# Minibinder against anti-anti-sigma factor (*Planctomicrobium piriforme*)

Target, anti-anti-sigma factor: MTGMQSSFFEVQQHGDVALLVLTPDRMTEEENLEQLDRDWVALTDTYQIRHIVLDLSAVQYMTSAAIAKLIALHRRLVRNEGQLVLCSLQPEVTGTLATSHLLSYFKVAGTPAEALALYA

Starting binder, 67 residues: MSDEEIKELFQKLVDKYLSQPDAPSNLLKEILEIDEKYDLTDEEMELFMILYLKFVEEWKEIQKERQ

The two are predicted to dock like this:
């Protein structure tokens, strides 16, 4: 998958798992969220990635639209018999997911190493 | 489903659960059951989730006032 580039994440390949490190500190602008979703669709459809760790260490805030895009990524991976693991959640994002009951909907780990271990 | 049909269905779900102590949890559960049963498109599910997350924010404000 060495040809994949995105303005919104860096990619590290760990065997059959793609570790995506999100770069924005706020996932808020609608046009950027649509491009991010298209980049995620490319990963799942063009590059056939089925196992993703999404590292949110830089992300301080997510809008409802951004969370909906995360849900879409999760649904696409599950349909392809794959998996999404989130990691490195900051307190505000954790709180938003907790109060909306989405922490149990997603698989969550503390660190990228812990998230990658879930695929072992 | 059209956007308007989804909004109408979502409002019915809110009306069904609004009087319950944990309305957001039960509402999310039913949205997920609807998706599994009817295999919603990404666009349909996105609208449902935007509406749900907006409802959760409003619910939280109501709960803060009650303390």
């Amino acid at each position: 998958m060495t040809g994949m580039q995105s303005s919104f994440f860096e990619v590290q390949q760990h065997g059959d798992v793609a570790l995506l490190v999100l770069t924005p500190d706020r996932m808020t602008e609608e046009e950027n969220l649509e491009q991010l979703d298209r980049d995620w669709v490319a990963l799942t459809d063009t590059y056939q990635i089925r196992h993703i760790v999404l590292d949110l260490s830089a992300v301080q805030y997510m809008t409802s639209a951004a969370i909906a895009k995360l849900i879409a990524l999760h649904r696409r991976l599950v349909r392809n018999e794959g998996q999404l693991v989130l990691c490195s959640l900051q307190p505000e994002v954790t709180g938003t997911l907790a109060t909306s009951h989405l922490l149990s909907y997603f698989k969550v780990a503390g660190t990228p190493a812990e998230a990658l271990a879930l695929y072992a | 489903m059209s956007d308007e049909e989804i909004k109408e269905l979502f409002q019915k779900l809110v009306d069904k659960y609004l009087s319950q102590p944990d309305a957001p949890s039960n509402l999310l559960k039913e949205i997920l059951e609807i998706d599994e049963k009817y295999d919603l498109t990404d666009e349909e599910m996105e609208l449902f989730m935007i509406l749900y997350l907006k409802f959760v924010e409003e619910w939280k404000e109501i709960q803060k006032e009650r303390q």

Every effect reported here rests on how a structure prediction model scored the interface, so structures and outcomes alike are computed, not measured.

## Round 1: D42M and K60F

This round made two changes in the binder's helix 3, D42M near its start and K60F further along. The modelled interaction got much weaker, and the current lead stayed as it was. D42 had formed salt bridges with three target arginines, R75, R76 and R79. M42 gave those up and lay against target A72 instead. F60 rested on target T99, just as K60 had. The lost charge pairing is the likelier cause, since an uncharged methionine cannot answer three positive side chains, but the two changes were not separated.

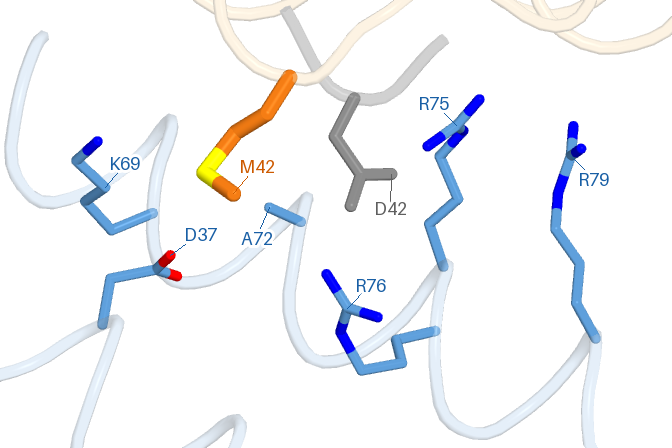
D42M in close-up, with the old side chain gray, the new one orange and target residues blue, including A72, R75, R76 and R79. Dashes in these pictures mark polar contacts in a single prediction; the discussion ignores those that don't recur across predictions.

## Round 2: P24I and E36K

P24I and E36K both fell in the binder's helix 2. Predicted affinity hardly moved, so neither change was carried forward. P24 had only grazed target H101, while the larger I24 made fuller contact with it. Residue 36 had no lasting contact with the target as either glutamate or lysine, so its reversal of charge probably mattered little. The added contact at H101 brought no visible gain, and the contacts do not say why.

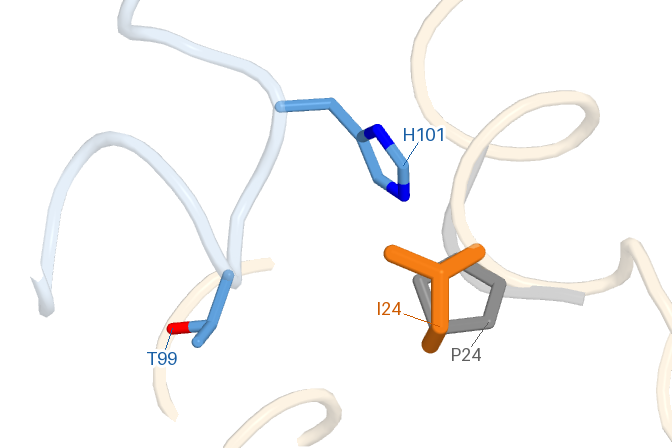
P24I in close-up, with target residues T99 and H101.

## Round 3: L28F and D35R

Here the changes were L28F and D35R, again in helix 2. The predicted effect was strongly negative: the model no longer settled on a dependable placement for the binder, and the current lead was kept. In that lead, L28 sat against target H101 and L102, and D35 held a salt bridge with target R75. Arginine at 35 would set positive charge against positive charge, which may explain part of the loss. Whether phenylalanine at 28 also did harm cannot be read from this pair.

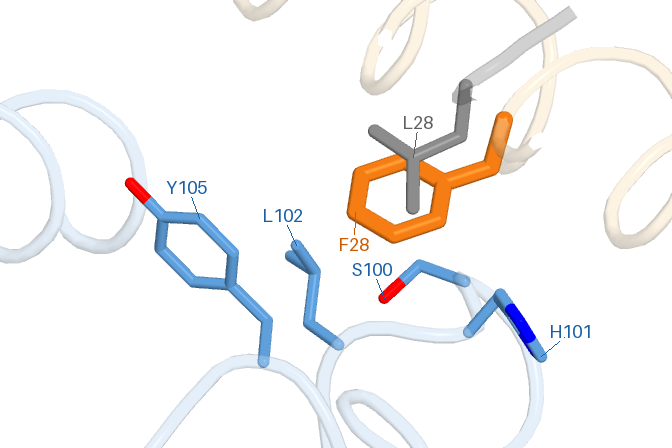
L28F in close-up, with target residues S100, H101, L102 and Y105.

## Round 4: E46R and Y52A

Two helix 3 residues changed together, E46R and Y52A. The pair was predicted to impair binding severely, again without a trustworthy pose, and the current lead stood. E46 had packed against target K69 and formed a salt bridge with it, although target E34, also negative, lay close by. Y52 had rested on target S100 and hydrogen-bonded to its backbone through the side chain. Alanine has neither the ring nor the hydroxyl for that role, a plausible source of the loss, but the arginine facing K69 is equally suspect.

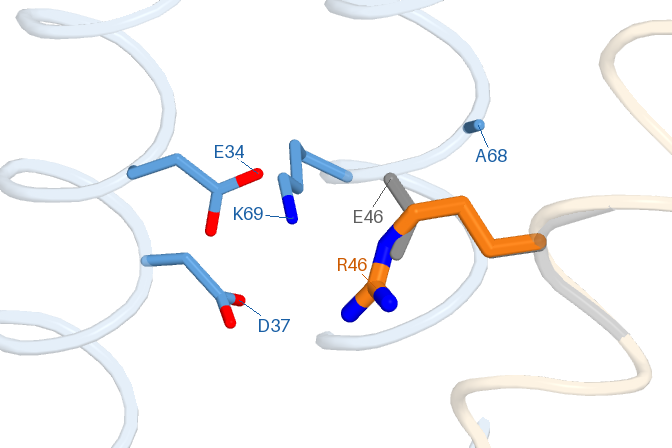
E46R laid onto the earlier design's pose, with target residues E34, D37, A68 and K69.

## Round 5: D35K and K60I

D35K in helix 2 was paired with K60I in helix 3. Predicted affinity decreased sharply, no reliable complex emerged, and the current lead remained in place. The salt bridge from D35 to target R75 was the clearest thing at stake. Lysine, like the arginine tried there earlier, would repel R75 rather than pair with it, so charge reversal is a reasonable explanation. K60 had lain against target T99, and the effect of isoleucine at that position could not be judged separately.

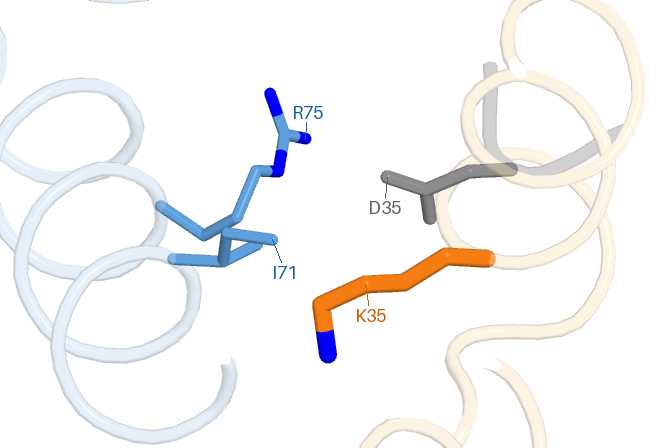
D35K in close-up, with target residues I71 and R75.

## Round 6: S25A and E46L

S25A in helix 2 and E46L in helix 3 were the next changes. The modelled interaction got weaker, though less drastically than in the round before, and the current lead was retained. A25 still touched target H101, as S25 had. At 46, leucine lost both the packing and the salt bridge with target K69 and rested on A68 instead. That exchange may have cost more than it returned, but alanine at 25 was present too, and the contacts cannot divide the blame.

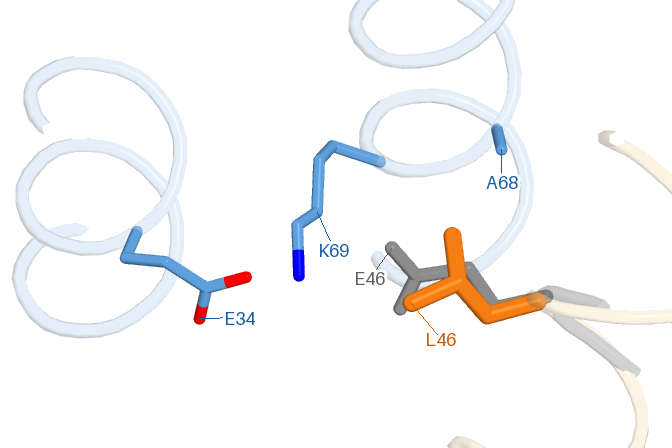
E46L in close-up, with target residues E34, A68 and K69.

## Round 7: K37N and M49A

K37N, in helix 2, and M49A, in helix 3, were made together. The prediction came out about level with the current lead, which did not change. Residue 37 had no steady target contact before or after. M49 had packed against target I71 and L102, whereas the much shorter A49 reached only A68. Elsewhere, the binder's D35 gained a salt bridge with target R79. That new charge pair might have offset the lost apolar contact, but this is only a possibility.

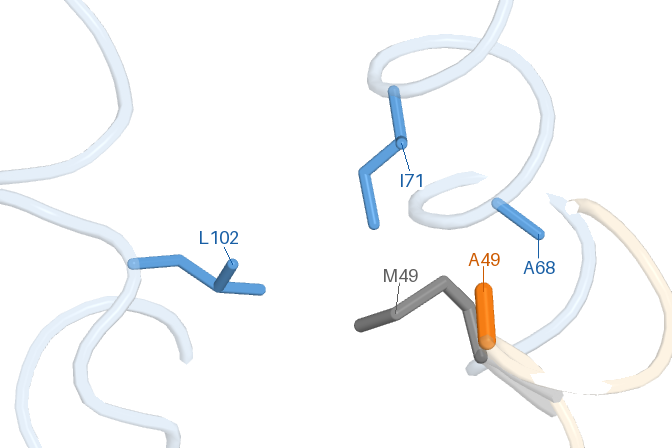
M49A in close-up, with target residues A68, I71 and L102.

## Round 8: L40V and Y52S

This round joined L40V, in the loop before helix 3, to Y52S within that helix. Binding was predicted to be far weaker, and the current lead held. V40 kept the hydrogen bond that the binder's backbone makes to target R75. S52, by contrast, lost all steady contact with the target, including the packing on S100 and the bond to its backbone. Binder residues E46 and V56 also lost their packing on K69 and S100, while L53 picked up contact with S100. The loss of the tyrosine ring is the more likely culprit.

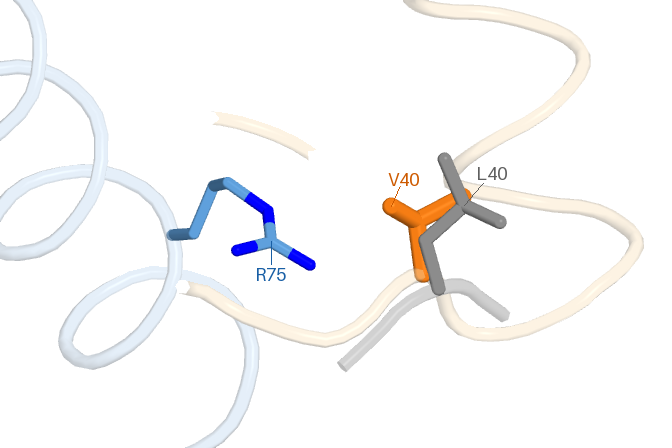
L40V in close-up, with target residue R75.

## Round 9: T41V and E57K

T41V, in the same loop, came with E57K, in helix 3. The outcome was roughly neutral, and the current lead was unchanged. Both T41 and V41 came only marginally near target R75. E57 had made slight contact with target S64, and K57 made none that lasted. Both residues lay at the fringe of the interface, which probably explains why such different side chains were tolerated.

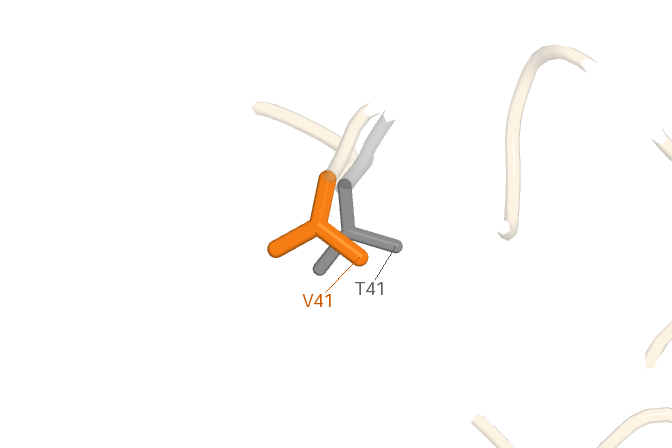
T41V in close-up, with no target residue near enough to be drawn.

## Round 10: S25L and K60Y

S25L changed helix 2 and K60Y changed helix 3. Together they were predicted to improve binding, and both were carried forward into a new current lead. The contact partners stayed the same: residue 25 on target H101, residue 60 on target T99. What changed was the side chain making each contact, with a larger apolar leucine replacing serine and an aromatic tyrosine replacing lysine. Broader nonpolar surface at these two points may account for the gain, though its division between them is unknown.

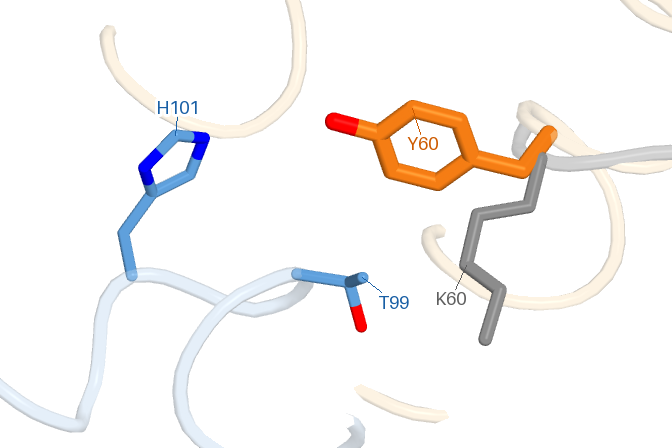
K60Y in close-up, with target residues T99 and H101.

## Round 11: M45Y and L53Y

Both changes, M45Y and L53Y, put tyrosine into helix 3. The predicted effect was strongly negative and the binder adopted a different pose, so the current lead stayed. Y45 still rested on target R75, as M45 had. L53 had packed against target S64 and I67, while Y53 met A65, A68 and K69 instead. Tyrosine is bulkier and more polar than leucine, so it may not have suited the space L53 had filled, but M45Y could also have helped to shift the pose.

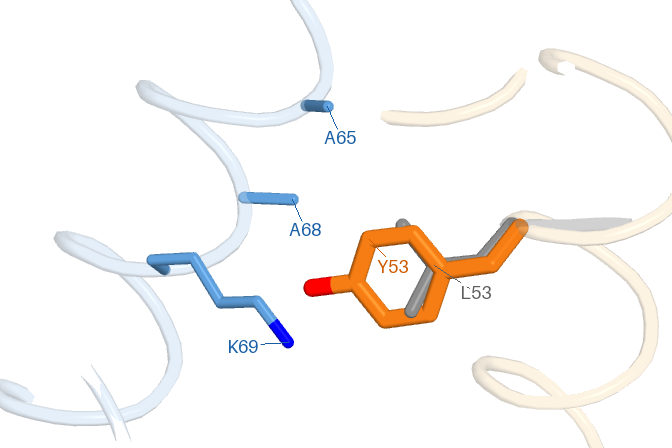
L53Y, with the old binder laid onto the new pose and target residues A65, A68 and K69.

## Round 12: D42W and Y52S

D42W and Y52S were both in helix 3. The modelled interaction collapsed, with no placement the model could support, and the current lead was kept. Tryptophan replaced the aspartate that had paired with target R75, R76 and R79, and serine replaced the tyrosine that had lain on S100. Losing the negative charge at 42 probably hurt, as methionine there would also have removed it. The serine change had already accompanied a heavy loss, so neither can be singled out.

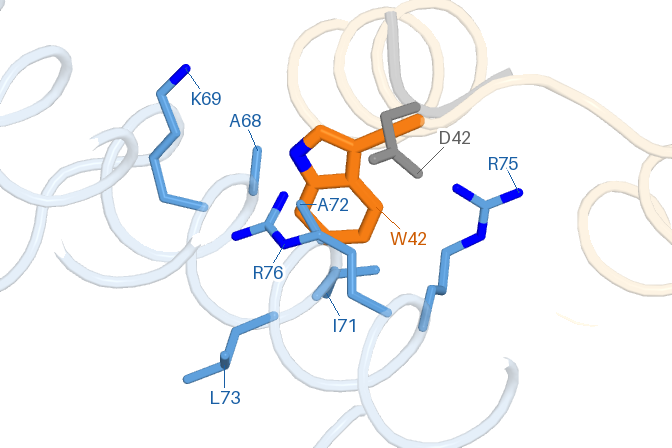
D42W laid onto the earlier design's pose, with target residues including K69, A72, R75 and R76.

## Round 13: E46M and K54D

Helix 3 took two more changes, E46M and K54D. Predicted affinity increased, and both entered the new current lead. E46 had packed on target K69 and formed a salt bridge with it. M46 gave up the charge pair but lay across A68, K69 and A72. D54 gained a hydrogen bond to target S64, which K54 had only brushed. Binder D42 also reached A72, and I50 reached S64 and A68. Methionine's long apolar side chain probably suited the small alanines, but the credit must be shared with K54D.

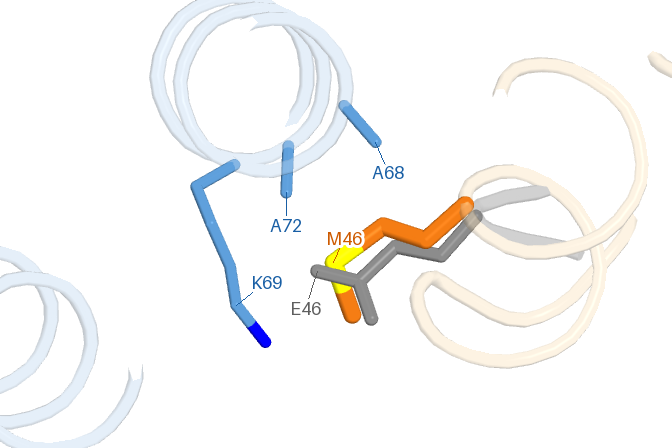
E46M in close-up, with target residues A68, K69 and A72.

## Round 14: L53H and Y60L

L53H and Y60L were tried in helix 3 of the improved binder. The pair was predicted to impair binding badly, and the current lead stood. H53 kept contact with target S64 and I67, and even added T96 and a hydrogen bond to S64. L60 still touched target T99. Binder M49 gained contact with A68, while V56 lost its packing on S100. A polar histidine may be a poor substitute for leucine beside I67, but the contact list alone does not account for so large a drop.

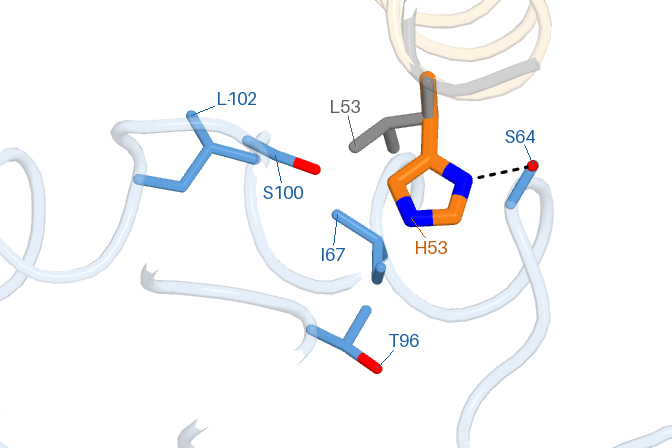
L53H in close-up, with target residues S64, I67, T96, S100 and L102.

## Round 15: D42Q and I50A

The changes were D42Q and I50A, both in helix 3. Predicted affinity fell steeply, leaving the current lead in place. Q42 hydrogen-bonded to target R75 and to the backbone of A72, but it lost the salt bridges with R75, R76 and R79. A50 kept only slight contact with A68, where I50 had covered S64, A65 and A68. Binder D35 and D39 each gained a salt bridge with R79, and M49 lost L102. A neutral glutamine probably cannot replace aspartate's charge, while the smaller alanine may have added to the loss.

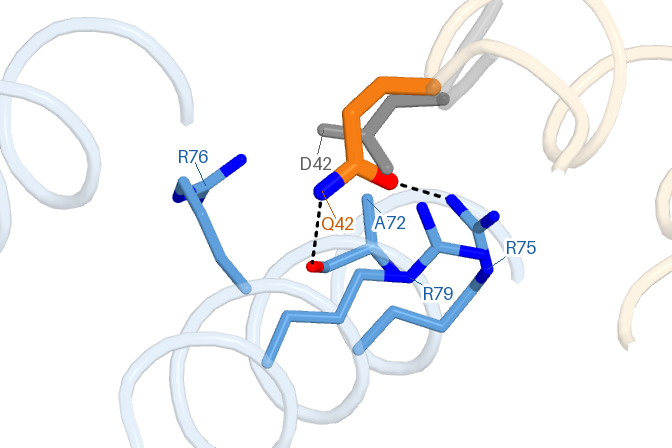
D42Q in close-up, with target residues A72, R75, R76 and R79.

## Round 16: L28R and I50A

L28R in helix 2 was combined with I50A in helix 3. The prediction was much poorer, without a convincing pose, and the current lead did not move. L28 had lain against target H101 and L102, and I50 against S64, A65 and A68. Both changes removed apolar surface from the interface, one by adding charge and the other by shortening the side chain. That shared loss is a likely reason, with no way to weigh the two.

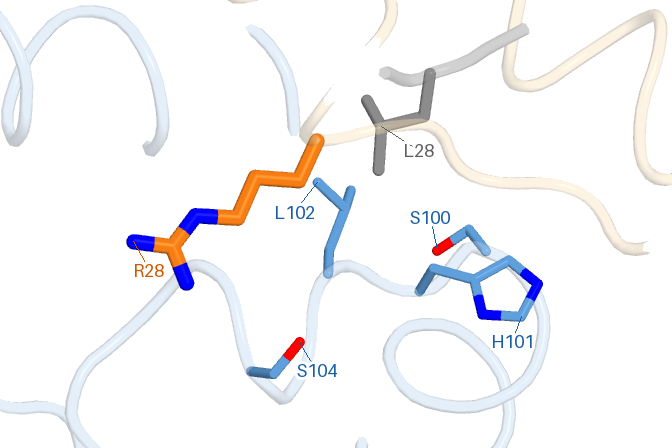
L28R laid onto the earlier design's pose, with target residues S100, H101, L102 and S104.

## Round 17: D39G and R66K

D39G, in the loop before helix 3, was made with R66K, near the binder's C-terminal end. The modelled interaction was essentially unchanged, and so was the current lead. Neither position had a steady target contact before or after, which fits the flat result.

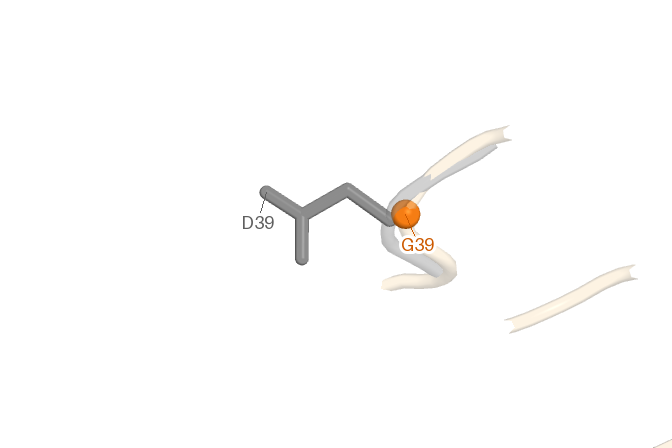
D39G in close-up, with no target residue near enough to be drawn.

## Round 18: L9A and P24V

L9A, in helix 1, and P24V, in helix 2, left predicted affinity about where it had been. The current lead was kept. Residue 9 never met the target steadily. V24 packed against target H101 more fully than P24 had, yet, as with isoleucine there, the extra contact brought no clear benefit.

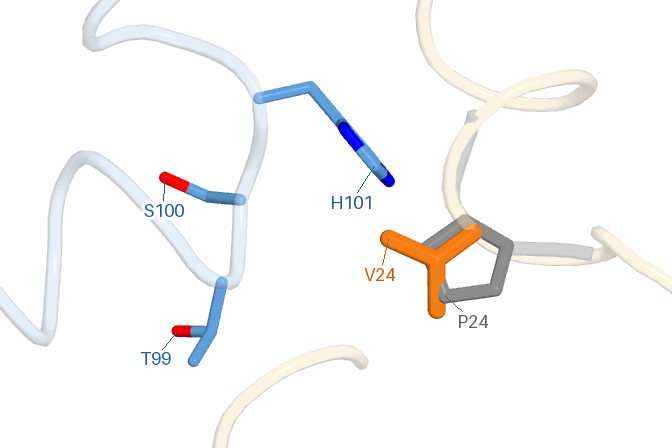
P24V in close-up, with target residues T99, S100 and H101.

## Round 19: P24V and Y52F

P24V returned, this time with Y52F in helix 3. Predicted binding was again about the same, and neither change was adopted. V24 rested on target S100 and H101. F52 lost the side-chain hydrogen bond to the backbone of S100 but still packed on that residue. This suggests that the aromatic ring matters more than the hydroxyl, unless V24 made up for a small loss.

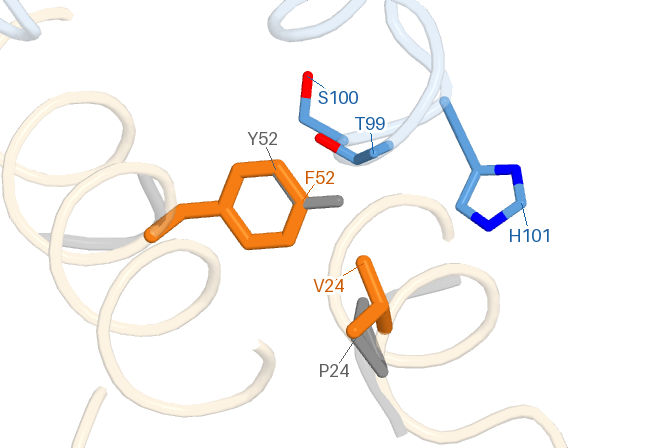
P24V and Y52F in close-up, with target residues T99, S100 and H101.

## The final design

The best design was the lead from round 13, carrying S25L, E46M, K54D and K60Y. Its predicted binding was far stronger than that of the starting binder, and its modelled interface was confident.

Final binder: MSDEEIKELFQKLVDKYLSQPDAPLNLLKEILEIDEKYDLTDEEMMLFMILYLDFVEEWYEIQKERQ

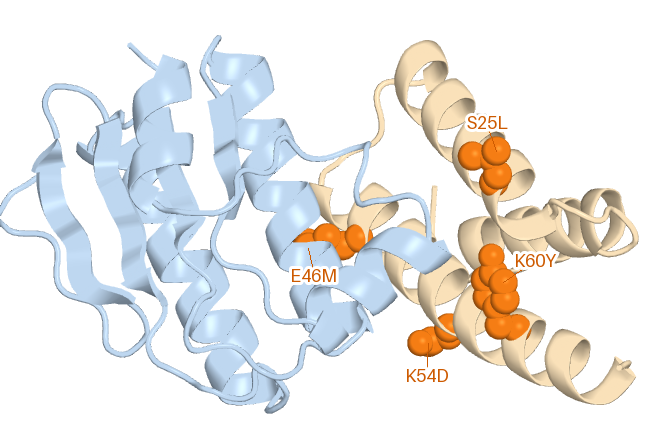
The whole final complex, with the target pale blue, the binder pale orange and the side chains that differ from the start shown as orange spheres.

## What this target wants from a binder

The predictions favor negative charge facing the target's arginines. Binder D42 paired with R75, R76 and R79, and methionine, tryptophan and glutamine there all came with large losses. D35 paired with R75, and both positively charged replacements fared badly. Every one of these changes had a partner, so the pattern is suggestive rather than proven.

They also favor a compact apolar core. L28 met H101 and L102, I50 met S64, A65 and A68, and L53 met S64 and I67. Polar, shortened or aromatic replacements at these positions appeared only in designs predicted to be much weaker, though never alone. M49 seemed more forgiving, since alanine there left the prediction level.

Position 52 appears to need an aromatic ring against S100: phenylalanine held up, while alanine and serine accompanied steep losses. At 46, methionine across A68, K69 and A72 came with a gain, whereas leucine came with a loss and arginine with a larger one. Leucine at 25, tyrosine at 60 and aspartate at 54 belonged to improved pairs, so their separate worth remains open.

What to avoid, on this evidence, is positive charge near R75, loss of the aspartate at 42, and trimming or adding polarity to the apolar core. Positions with little or no target contact, such as 9, 36, 37, 39, 41, 57 and 66, offered little to gain. Extra contact at 24 did not help either, a reminder that more contact need not mean stronger predicted binding.